Designing an antibody Fv against Ferredoxin III

The target is Ferredoxin III from Pseudomonadota, possibly a single domain of it: MQTQTRDGRAWTPDYLLAIDARVCIGCGRCYKVCGRGVMTLMGVTDEDELVDPDEDDIERKVMALVDAGACIGCGACARVCPTNCQRHGAA

The starting Fv is: VH: EVQLVESGGGLVQPGGSLRLSCAASGFTLSYNVIHWVRQAPGKGLEWVAYINPYNGSTDYADSVKGRFTISADTSKNTAYLQMNSLRAEDTAVYYCARLHPLAQYSDTGAFGYWGQGTLVTVSS VL: DIQMTQSPSSLSASVGDRVTITCRASQDIDYYLAWYQQKPGKAPKLLIYSADYLKSGVPSRFSGSGSGTDFTLTISSLQPEDFATYYCQQYISLPLTFGQGTKVEIK

Backbone model:
């Protein structure tokens, strides 16, 4: 899929498709640059359920892909991710 | 406790219709992609369709496209599979399934939660 | 479409045996691979996701390995409750596809 800048220049969206929960450190940088609610910080329980990151008894924190459809493919989240935990591609 | 309960299966003649329900409890359907997977008697697993209730995104296997429609009613926490123009090869146990939270790829993923299944038999 | 081929289709084993099941994808699926266990009359149960990550609550005798096109499920010491059919599934692209299954039977 190809789209355009405001003045009609073509560009190809590179959508966020996956976040590797084994590699993600839950730093939140991708969330801060995105602003569209595509991913959010979550806590992971010992039963692998995602909960509010402020809950007691979480094992760790990860960024979770919660609304892939809100992604416009701008790539900003990939540029700020410190661990290469993200997969981007065509819709 | 997360649960998915399918209902609506039964015996139907070729060309007929059925509507399957997938009642969810223990989680909010609005934020969880739901898939249907079927298994013909003595056979393997075949993906059928998905819906993302948050944004309305759907897709279907080619074998059912144009005949089946997936939908969700978030006020009832229930997903539906409307099956029209049924054929003998649609005979299967139909499962609804939810993605494992840590195994998601776009609107797909590994299925961490499954219902018990509902049998659809299409026979004259 | 990505085709998933399991080997063997069935095997017989004794309690305590090491069991290995392979799954081959027709194209590169990176690590987006899941393994399921299914007993007769029951829904599948997720064992492993992301090729080698054990789902919470699954016994540690189960392990997965591989990436790209070749994947393996290993049961290090087979237990009586492990006699079942096992399926692999790719989730990198639609349509989602499963291997044809491997039935593990009592010898």
């Amino acid at each position: 899929m190809q789209t355009q800048t405001r003045d009609g220049r073509a560009w190809t969206p590179d959508y966020l498709l996956a976040i590797d929960a084994r590699v993600c450190i839950g730093c939140g940088r991708c969330y801060k640059v995105c602003g569209r609610g595509v991913m959010t910080l979550m806590g992971v329980t010992d039963e692998d359920e995602l909960v509010d990151p402020d809950e007691d008894d979480i094992e760790r924190k990860v960024m979770a892909l919660v609304d892939a459809g809100a992604c416009i493919g701008c790539g900003a989240c990939a540029r700020v991710c410190p661990t290469n935990c993200q997969r981007h591609g065509a819709a | 406790e997360v649960q998915l309960v399918e209902s609506g299966g039964g015996l139907v003649q070729p060309g007929g219709s059925l509507r399957l329900s997938c009642a969810a409890s223990g989680f909010t359907l609005s934020y969880n992609v739901i898939h249907w997977v079927r298994q013909a008697p003595g056979k393997g697993l075949e993906w059928v369709a998905y819906i993302n209730p948050y944004n309305g995104s759907t897709d279907y296997a080619d074998s059912v496209k144009g005949r089946f429609t997936i939908s969700a009613d978030t006020s009832k926490n229930t997903a539906y599979l409307q099956m029209n123009s049924l054929r003998a090869e649609d005979t299967a146990v139909y499962y609804c399934a939810r993605l494992h939270p840590l195994a998601q790829y776009s609107d797909t993923g590994a299925f961490g939660y499954w219902g018990q299944g509902t049998l659809v038999t299409v026979s004259s | 479409d990505i085709q998933m081929t399991q080997s063997p289709s069935s095997l017989s084993a004794s309690v305590g045996d090491r069991v290995t099941i392979t799954c081959r994808a027709s194209q590169d699926i990176d690590y987006y691979l899941a393994w399921y266990q299914q007993k007769p009359g029951k829904a599948p149960k997720l064992l492993i996701y992301s090729a080698d990550y054990l789902k919470s609550g699954v016994p540690s005798r189960f392990s997965g390995s591989g990436s790209g096109t070749d994947f393996t499920l290993t049961i290090s010491s087979l237990q009586p409750e492990d006699f079942a059919t096992y399926y692999c599934q790719q989730y990198i692209s639609l349509p989602l596809t499963f291997g044809q299954g491997t039935k593990v039977e009592i010898k």

Numbering is sequential along each chain. Binder residues carry VH or VL, and all others belong to the target. The site spans strands and loops, mixing nonpolar residues (Leu17, Ala18, Ala21, Val44, Leu50) with acidic ones (Asp20, Asp46 through Glu49, Asp67) and the basic Arg22 and Arg87. At the start, CDR-H3 covers the nonpolar part and the VL loops reach both arginines. All structures and binding outcomes here are a computer model's predictions, not measurements.

Step 1. VH His100 rests against Asp48, and VH Pro101 against Leu50. What do VH His100Arg and VH Pro101Met do together?

Prediction: The variant is expected to be a much weaker binder, and it cannot be placed reliably on the target. Longer side chains or the loss of proline's rigidity may disrupt the loop, but neither edit can be singled out.

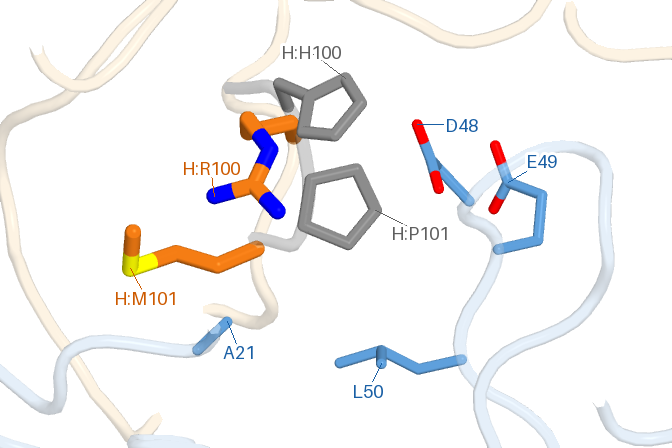
VH His100Arg and VH Pro101Met are overlaid on the earlier pose near Ala21, Asp48, Glu49 and Leu50, with old side chains gray, new ones orange and target residues blue. Throughout, dashed lines are the polar contacts of just the one model drawn; the description keeps to bonds found in a majority of the models.

Step 2. In CDR-H2, VH Tyr54 lies against Asp67. What does VH Tyr54Lys do?

Prediction: Expected binding is about the same. The lysine keeps the contact and adds a salt bridge to Asp67, which may only offset the loss of the ring.

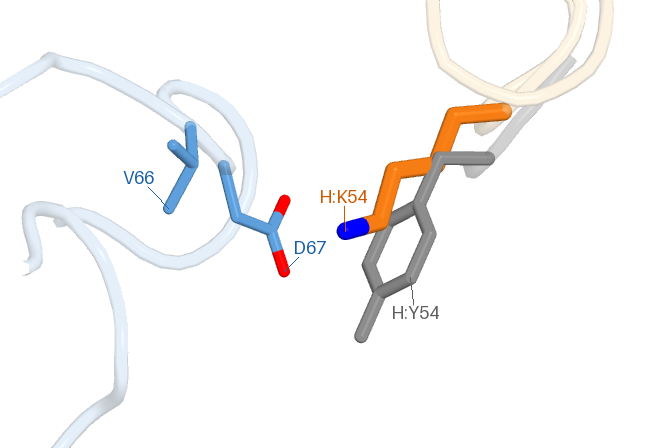
VH Tyr54Lys is shown with Val66 and Asp67.

Step 3. How does VH Tyr54Thr fare at that same contact with Asp67?

Prediction: Little changes, and the starting design remains the incumbent, the best so far. Threonine still touches Asp67, suggesting that the ring is dispensable.

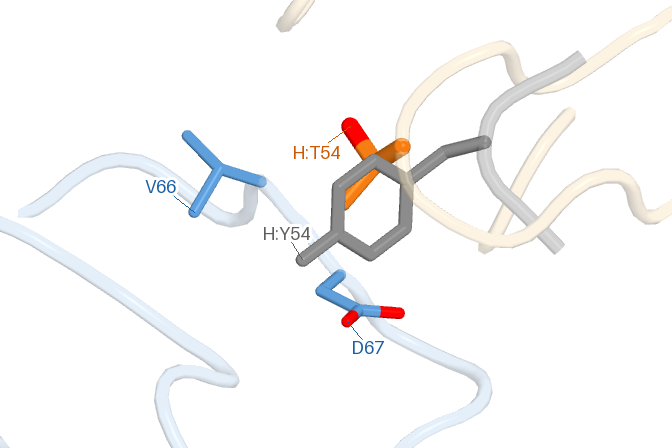
VH Tyr54Thr is shown with Val66 and Asp67.

Step 4. VH Ser106 in CDR-H3 shares a backbone hydrogen bond with Leu17, and VL Tyr32 in CDR-L1 touches Ala18. What follows from VH Ser106Val with VL Tyr32Phe?

Prediction: The pair is expected to help, and both edits enter the incumbent. Valine keeps the hydrogen bond and adds packing against Leu17. Phenylalanine touches Ala18 and now Arg87, which VH Tyr105 lets go. Better nonpolar packing is a plausible cause, though the credit cannot be divided.

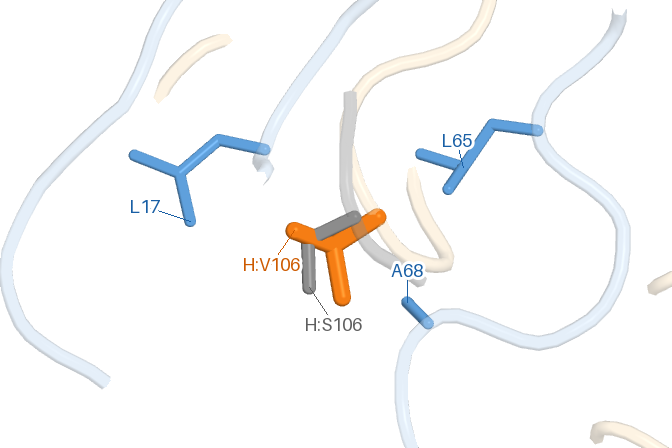
VH Ser106Val is shown with Leu17, Leu65 and Ala68.

Step 5. VH Tyr54 still lies against Asp67. What does VH Tyr54Lys do in this new background?

Prediction: This time a stronger binder is expected, and the edit is kept. The salt bridge to Asp67 forms again, and VL Tyr31 gains contact with Arg87. The same bridge brings no gain in step 2, so the benefit seems to depend on the surrounding interface.

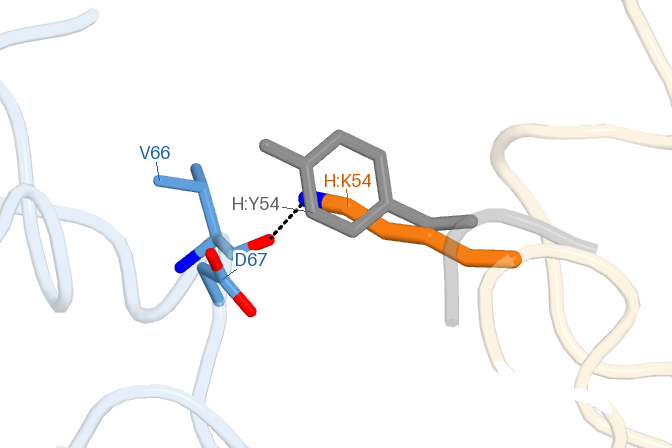
VH Tyr54Lys is shown beside Val66 and Asp67.

Step 6. In CDR-H3, VH Tyr105 now leans on Leu17. What is the effect of VH Tyr105Arg?

Prediction: The edit is expected to help and joins the incumbent. Arginine touches both Leu17 and Ala18. It forms no salt bridge, so its long, flexible stem may simply fit this strand better.

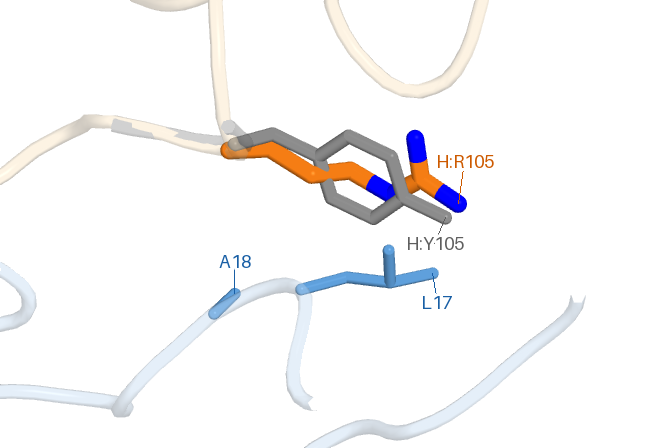
VH Tyr105Arg is shown with Leu17 and Ala18.

Step 7. VH Lys54 pairs with Asp67 and hydrogen-bonds to the Val66 backbone, while VL Asp52 in CDR-L2 forms a salt bridge with Arg22. What about VH Lys54Arg with VL Asp52Ser?

Prediction: Expected binding holds level, and neither edit is kept. Arginine preserves the bridge to Asp67, while the serine, VL Tyr31 and VL Ser50 lose touch with Arg22. Those contacts may matter little, or the edits may offset each other.

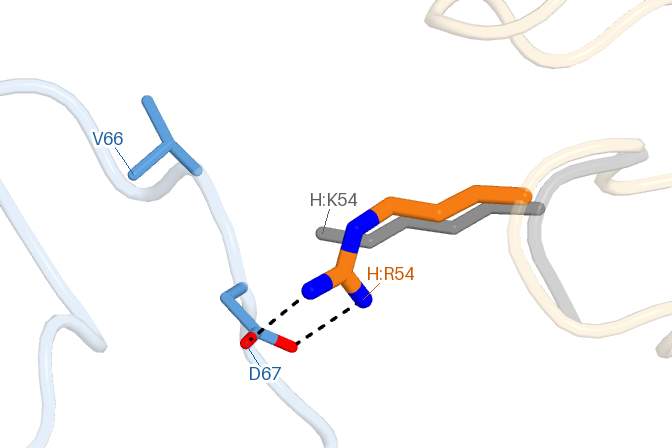
VH Lys54Arg is shown with Val66 and Asp67.

Step 8. VH Leu102 in CDR-H3 nestles among Ala21, Val44, Asp48 and Leu50, and VL Lys55 in CDR-L2 grazes Asp48. What happens with VH Leu102Met and VL Lys55Asn?

Prediction: Together they are expected to hurt badly. No dependable pose emerges, so contacts cannot explain the loss.

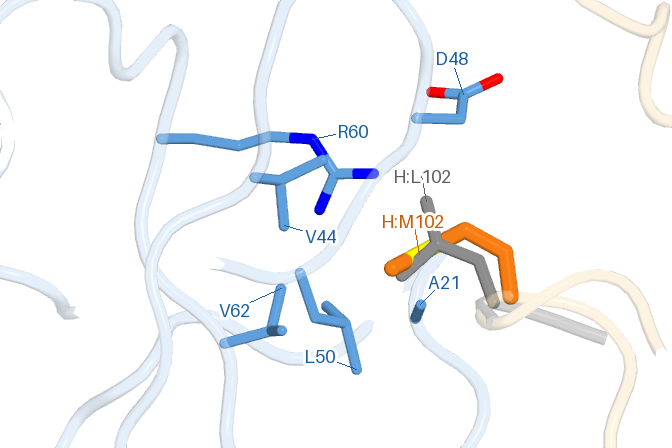
VH Leu102Met is shown with Ala21, Val44, Asp48, Leu50, Arg60 and Val62.

Step 9. What does VH Leu102Met do alone in that pocket?

Prediction: It is expected to give a weaker binder. Methionine keeps leucine's partners and also reaches Val62, so shape probably matters more than reach. The milder loss suggests that VL Lys55Asn adds to the damage in step 8.

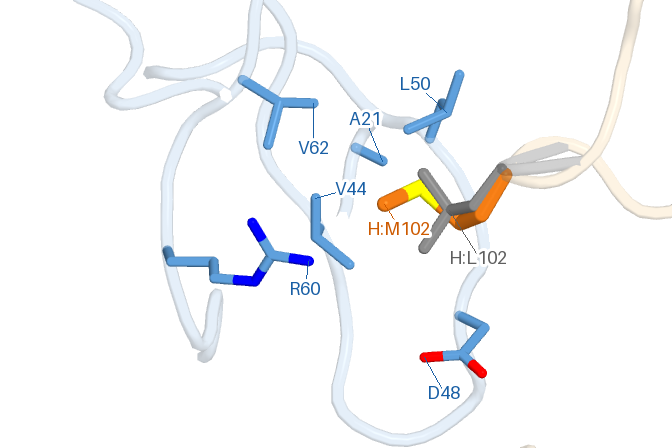
VH Leu102Met alone is shown with Ala21, Val44, Asp48, Leu50, Arg60 and Val62.

Step 10. How does VH Leu102Asp fare among the same neighbors?

Prediction: A far weaker binder is expected. The pose shifts, and aspartate touches Arg22 and pairs with Arg60. The salt bridges from VH Lys54 to Asp67 and VH Arg98 to Glu49 are lost. A negative charge probably suits neither the nonpolar pocket nor nearby Asp48.

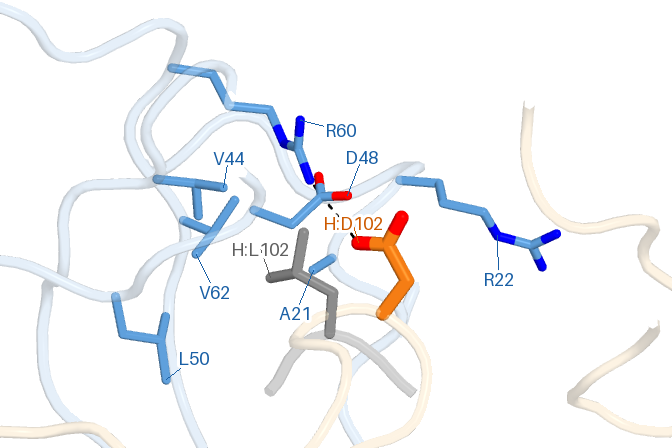
VH Leu102Asp is shown with Ala21, Arg22, Val44, Asp48, Leu50, Arg60 and Val62.

Step 11. What if VH Leu102Trp puts an aromatic side chain in leucine's pocket?

Prediction: This is expected to hurt severely, and the pose is uncertain. Tryptophan is likely too bulky, and the incumbent keeps its leucine.

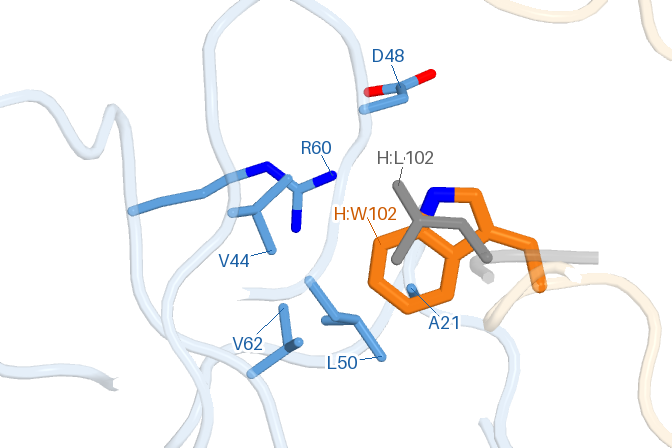
VH Leu102Trp is shown with Ala21, Val44, Asp48, Leu50, Arg60 and Val62.

Step 12. VL Asp30 in CDR-L1 forms a salt bridge with Arg87, and VL Ser50 in CDR-L2 touches Arg22 and hydrogen-bonds to it through the backbone. What do VL Asp30Gly and VL Ser50Arg do?

Prediction: The variant is expected to be a weaker binder than the incumbent. Glycine only brushes Arg87, the new arginine pairs with Asp20, and VH Leu102 loses Val44. The new bridge may not repay these losses, though neither edit is tested alone.

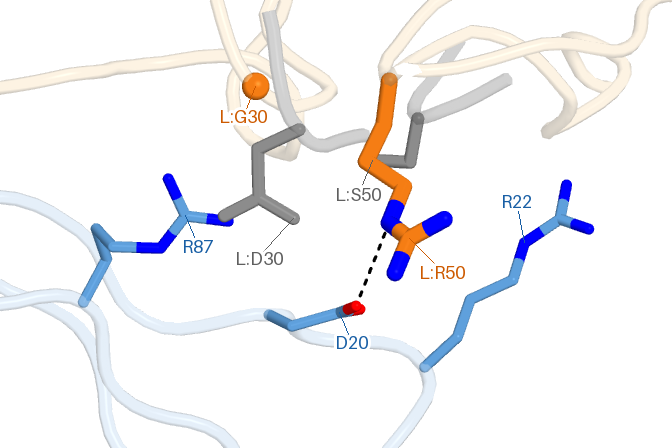
VL Ser50Arg and VL Asp30Gly are shown with Asp20, Arg22 and Arg87.

Step 13. VL Asp52 pairs with Arg22. What comes of VL Asp52Gly?

Prediction: No real change is expected, so the incumbent stands. Glycine makes no lasting contact, and VL Tyr31 and VL Ser50 release Arg22. VL Tyr53 gains packing and a hydrogen bond with Asp20, which may compensate.

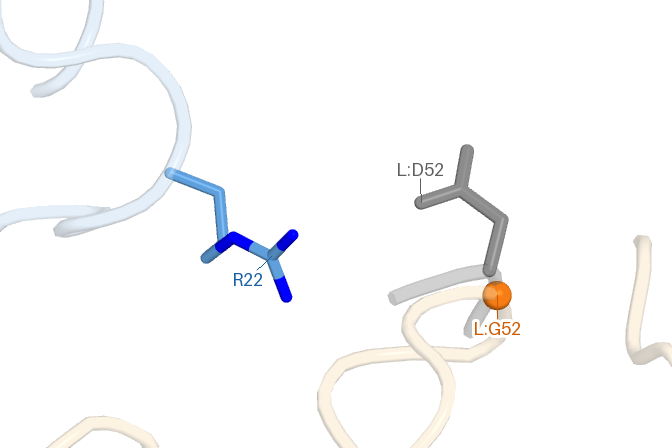
VL Asp52Gly is shown with Arg22.

Step 14. The framework residue VL Tyr49 just reaches Asp48. What does VL Tyr49Val do?

Prediction: The edit is expected to be neutral and is not kept. Valine has no stable partner, and VL Ser56 trades its hydrogen bond to the Asp46 backbone for contact with Glu47. The tyrosine apparently contributes little in this incumbent.

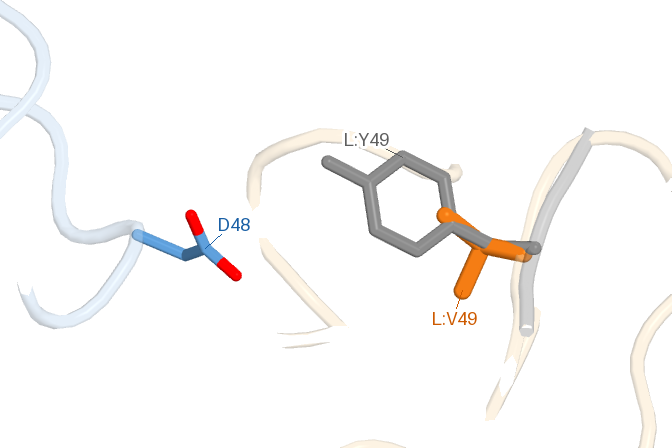
VL Tyr49Val is shown with Asp48.

Step 15. VH His100 now both touches and hydrogen-bonds to Asp48. How does VH His100Asn compare?

Prediction: Expected binding is similar, and histidine stays. Asparagine retains the hydrogen bond, which may be enough here. VL Tyr49 gains a hydrogen bond to Asp48 as VL Ser56 loses one.

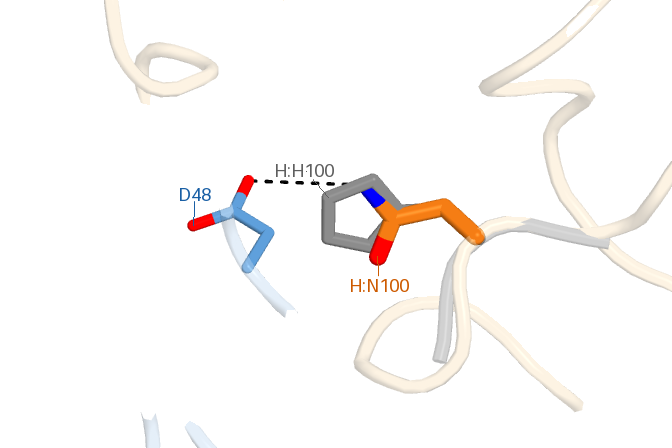
VH His100Asn is shown with Asp48.

Step 16. VL Asp52 still forms its salt bridge with Arg22. What does the charge reversal VL Asp52Lys do?

Prediction: The variant is expected to be a stronger binder and becomes the incumbent. The lysine itself holds no persistent contact. VL Tyr49 gains a hydrogen bond to Arg22 and VL Tyr53 engages Asp20, while VL Tyr31 leaves both residues and VH His100 loses its hydrogen bond to Asp48. Glycine also brings VL Tyr53 onto Asp20 without benefit, so that contact alone is no explanation. The new bond to Arg22, or general attraction to an acidic site, may account for the gain.

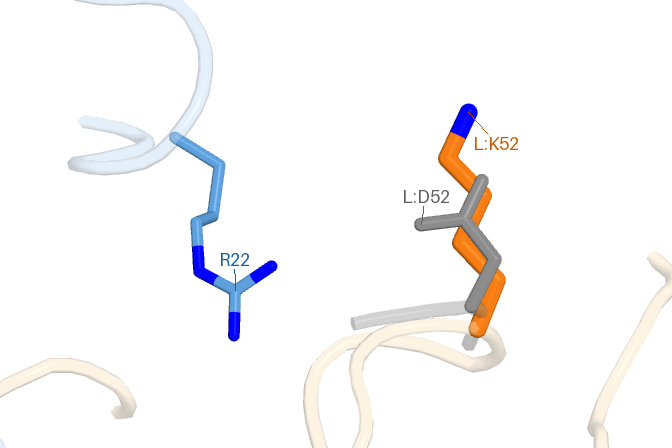
VL Asp52Lys is shown with Arg22.

Step 17. VH Arg105 lies across Leu17 and Ala18. What does VH Arg105Asn do?

Prediction: It is expected to hurt greatly, so arginine stays. Asparagine only skims Leu17, Ala18 and Arg87, and VL Asp30 and VL Tyr31 lose their packing against Arg87. A short polar side chain probably cannot cover the strand as arginine or tyrosine can.

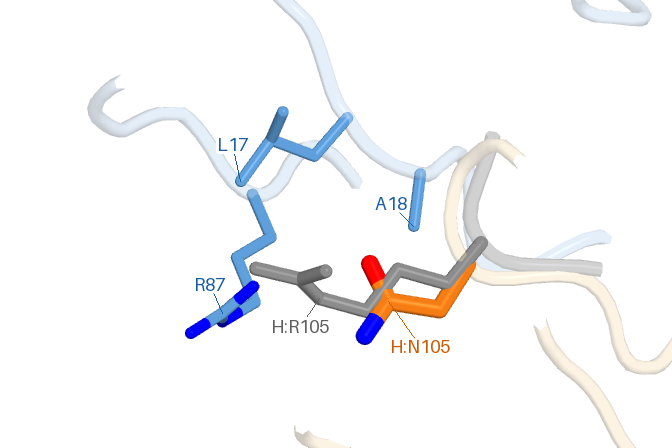
VH Arg105Asn is shown with Leu17, Ala18 and Arg87.

The best design overall comes from step 16 and carries VH Tyr54Lys, VH Tyr105Arg, VH Ser106Val, VL Tyr32Phe and VL Asp52Lys. It is expected to be a much stronger binder than the starting Fv, and its interface is modelled with confidence.

Its sequence is: VH: EVQLVESGGGLVQPGGSLRLSCAASGFTLSYNVIHWVRQAPGKGLEWVAYINPKNGSTDYADSVKGRFTISADTSKNTAYLQMNSLRAEDTAVYYCARLHPLAQRVDTGAFGYWGQGTLVTVSS VL: DIQMTQSPSSLSASVGDRVTITCRASQDIDYFLAWYQQKPGKAPKLLIYSAKYLKSGVPSRFSGSGSGTDFTLTISSLQPEDFATYYCQQYISLPLTFGQGTKVEIK

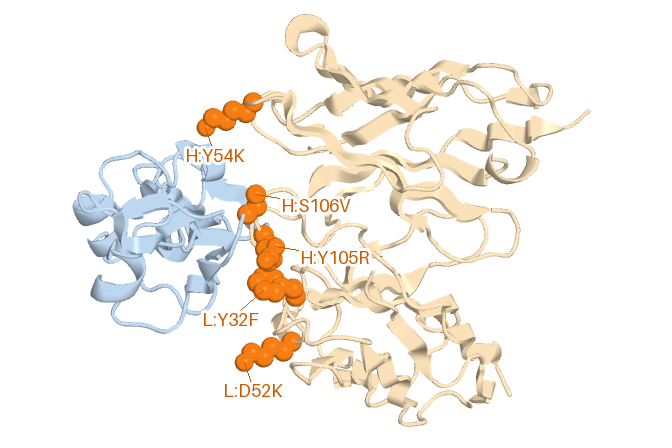
The final complex shows the target in pale blue and the binder in pale orange, with side chains that differ from the start as orange spheres.

Against this target, the predictions favor an interface centered on CDR-H3. Leucine at VH 102 fits among Ala21, Val44, Asp48 and Leu50, and a long side chain at VH 105, best arginine among those tried, covers Leu17 and Ala18. Valine at VH 106, backbone-bonded to Leu17, is favored together with phenylalanine at VL 32.

Around that core, they favor polar partners for the target's charges. VH Arg98 and VH Tyr113 meet Glu49, histidine or asparagine at VH 100 meets Asp48, and VL Asp30 meets Arg87. Lysine at VH 54 helps in some backgrounds, and in the final model it bonds to the Val66 backbone with no bridge to Asp67. Lysine is also preferred at VL 52, leaving Asp20 and Arg22 to nearby tyrosines.

The predictions disfavor methionine, aspartate or tryptophan at VH 102 and asparagine at VH 105. They also disfavor VH His100Arg with VH Pro101Met, and VL Asp30Gly with VL Ser50Arg. Overall, they favor preserving the fit of CDR-H3 over adding salt bridges at its expense.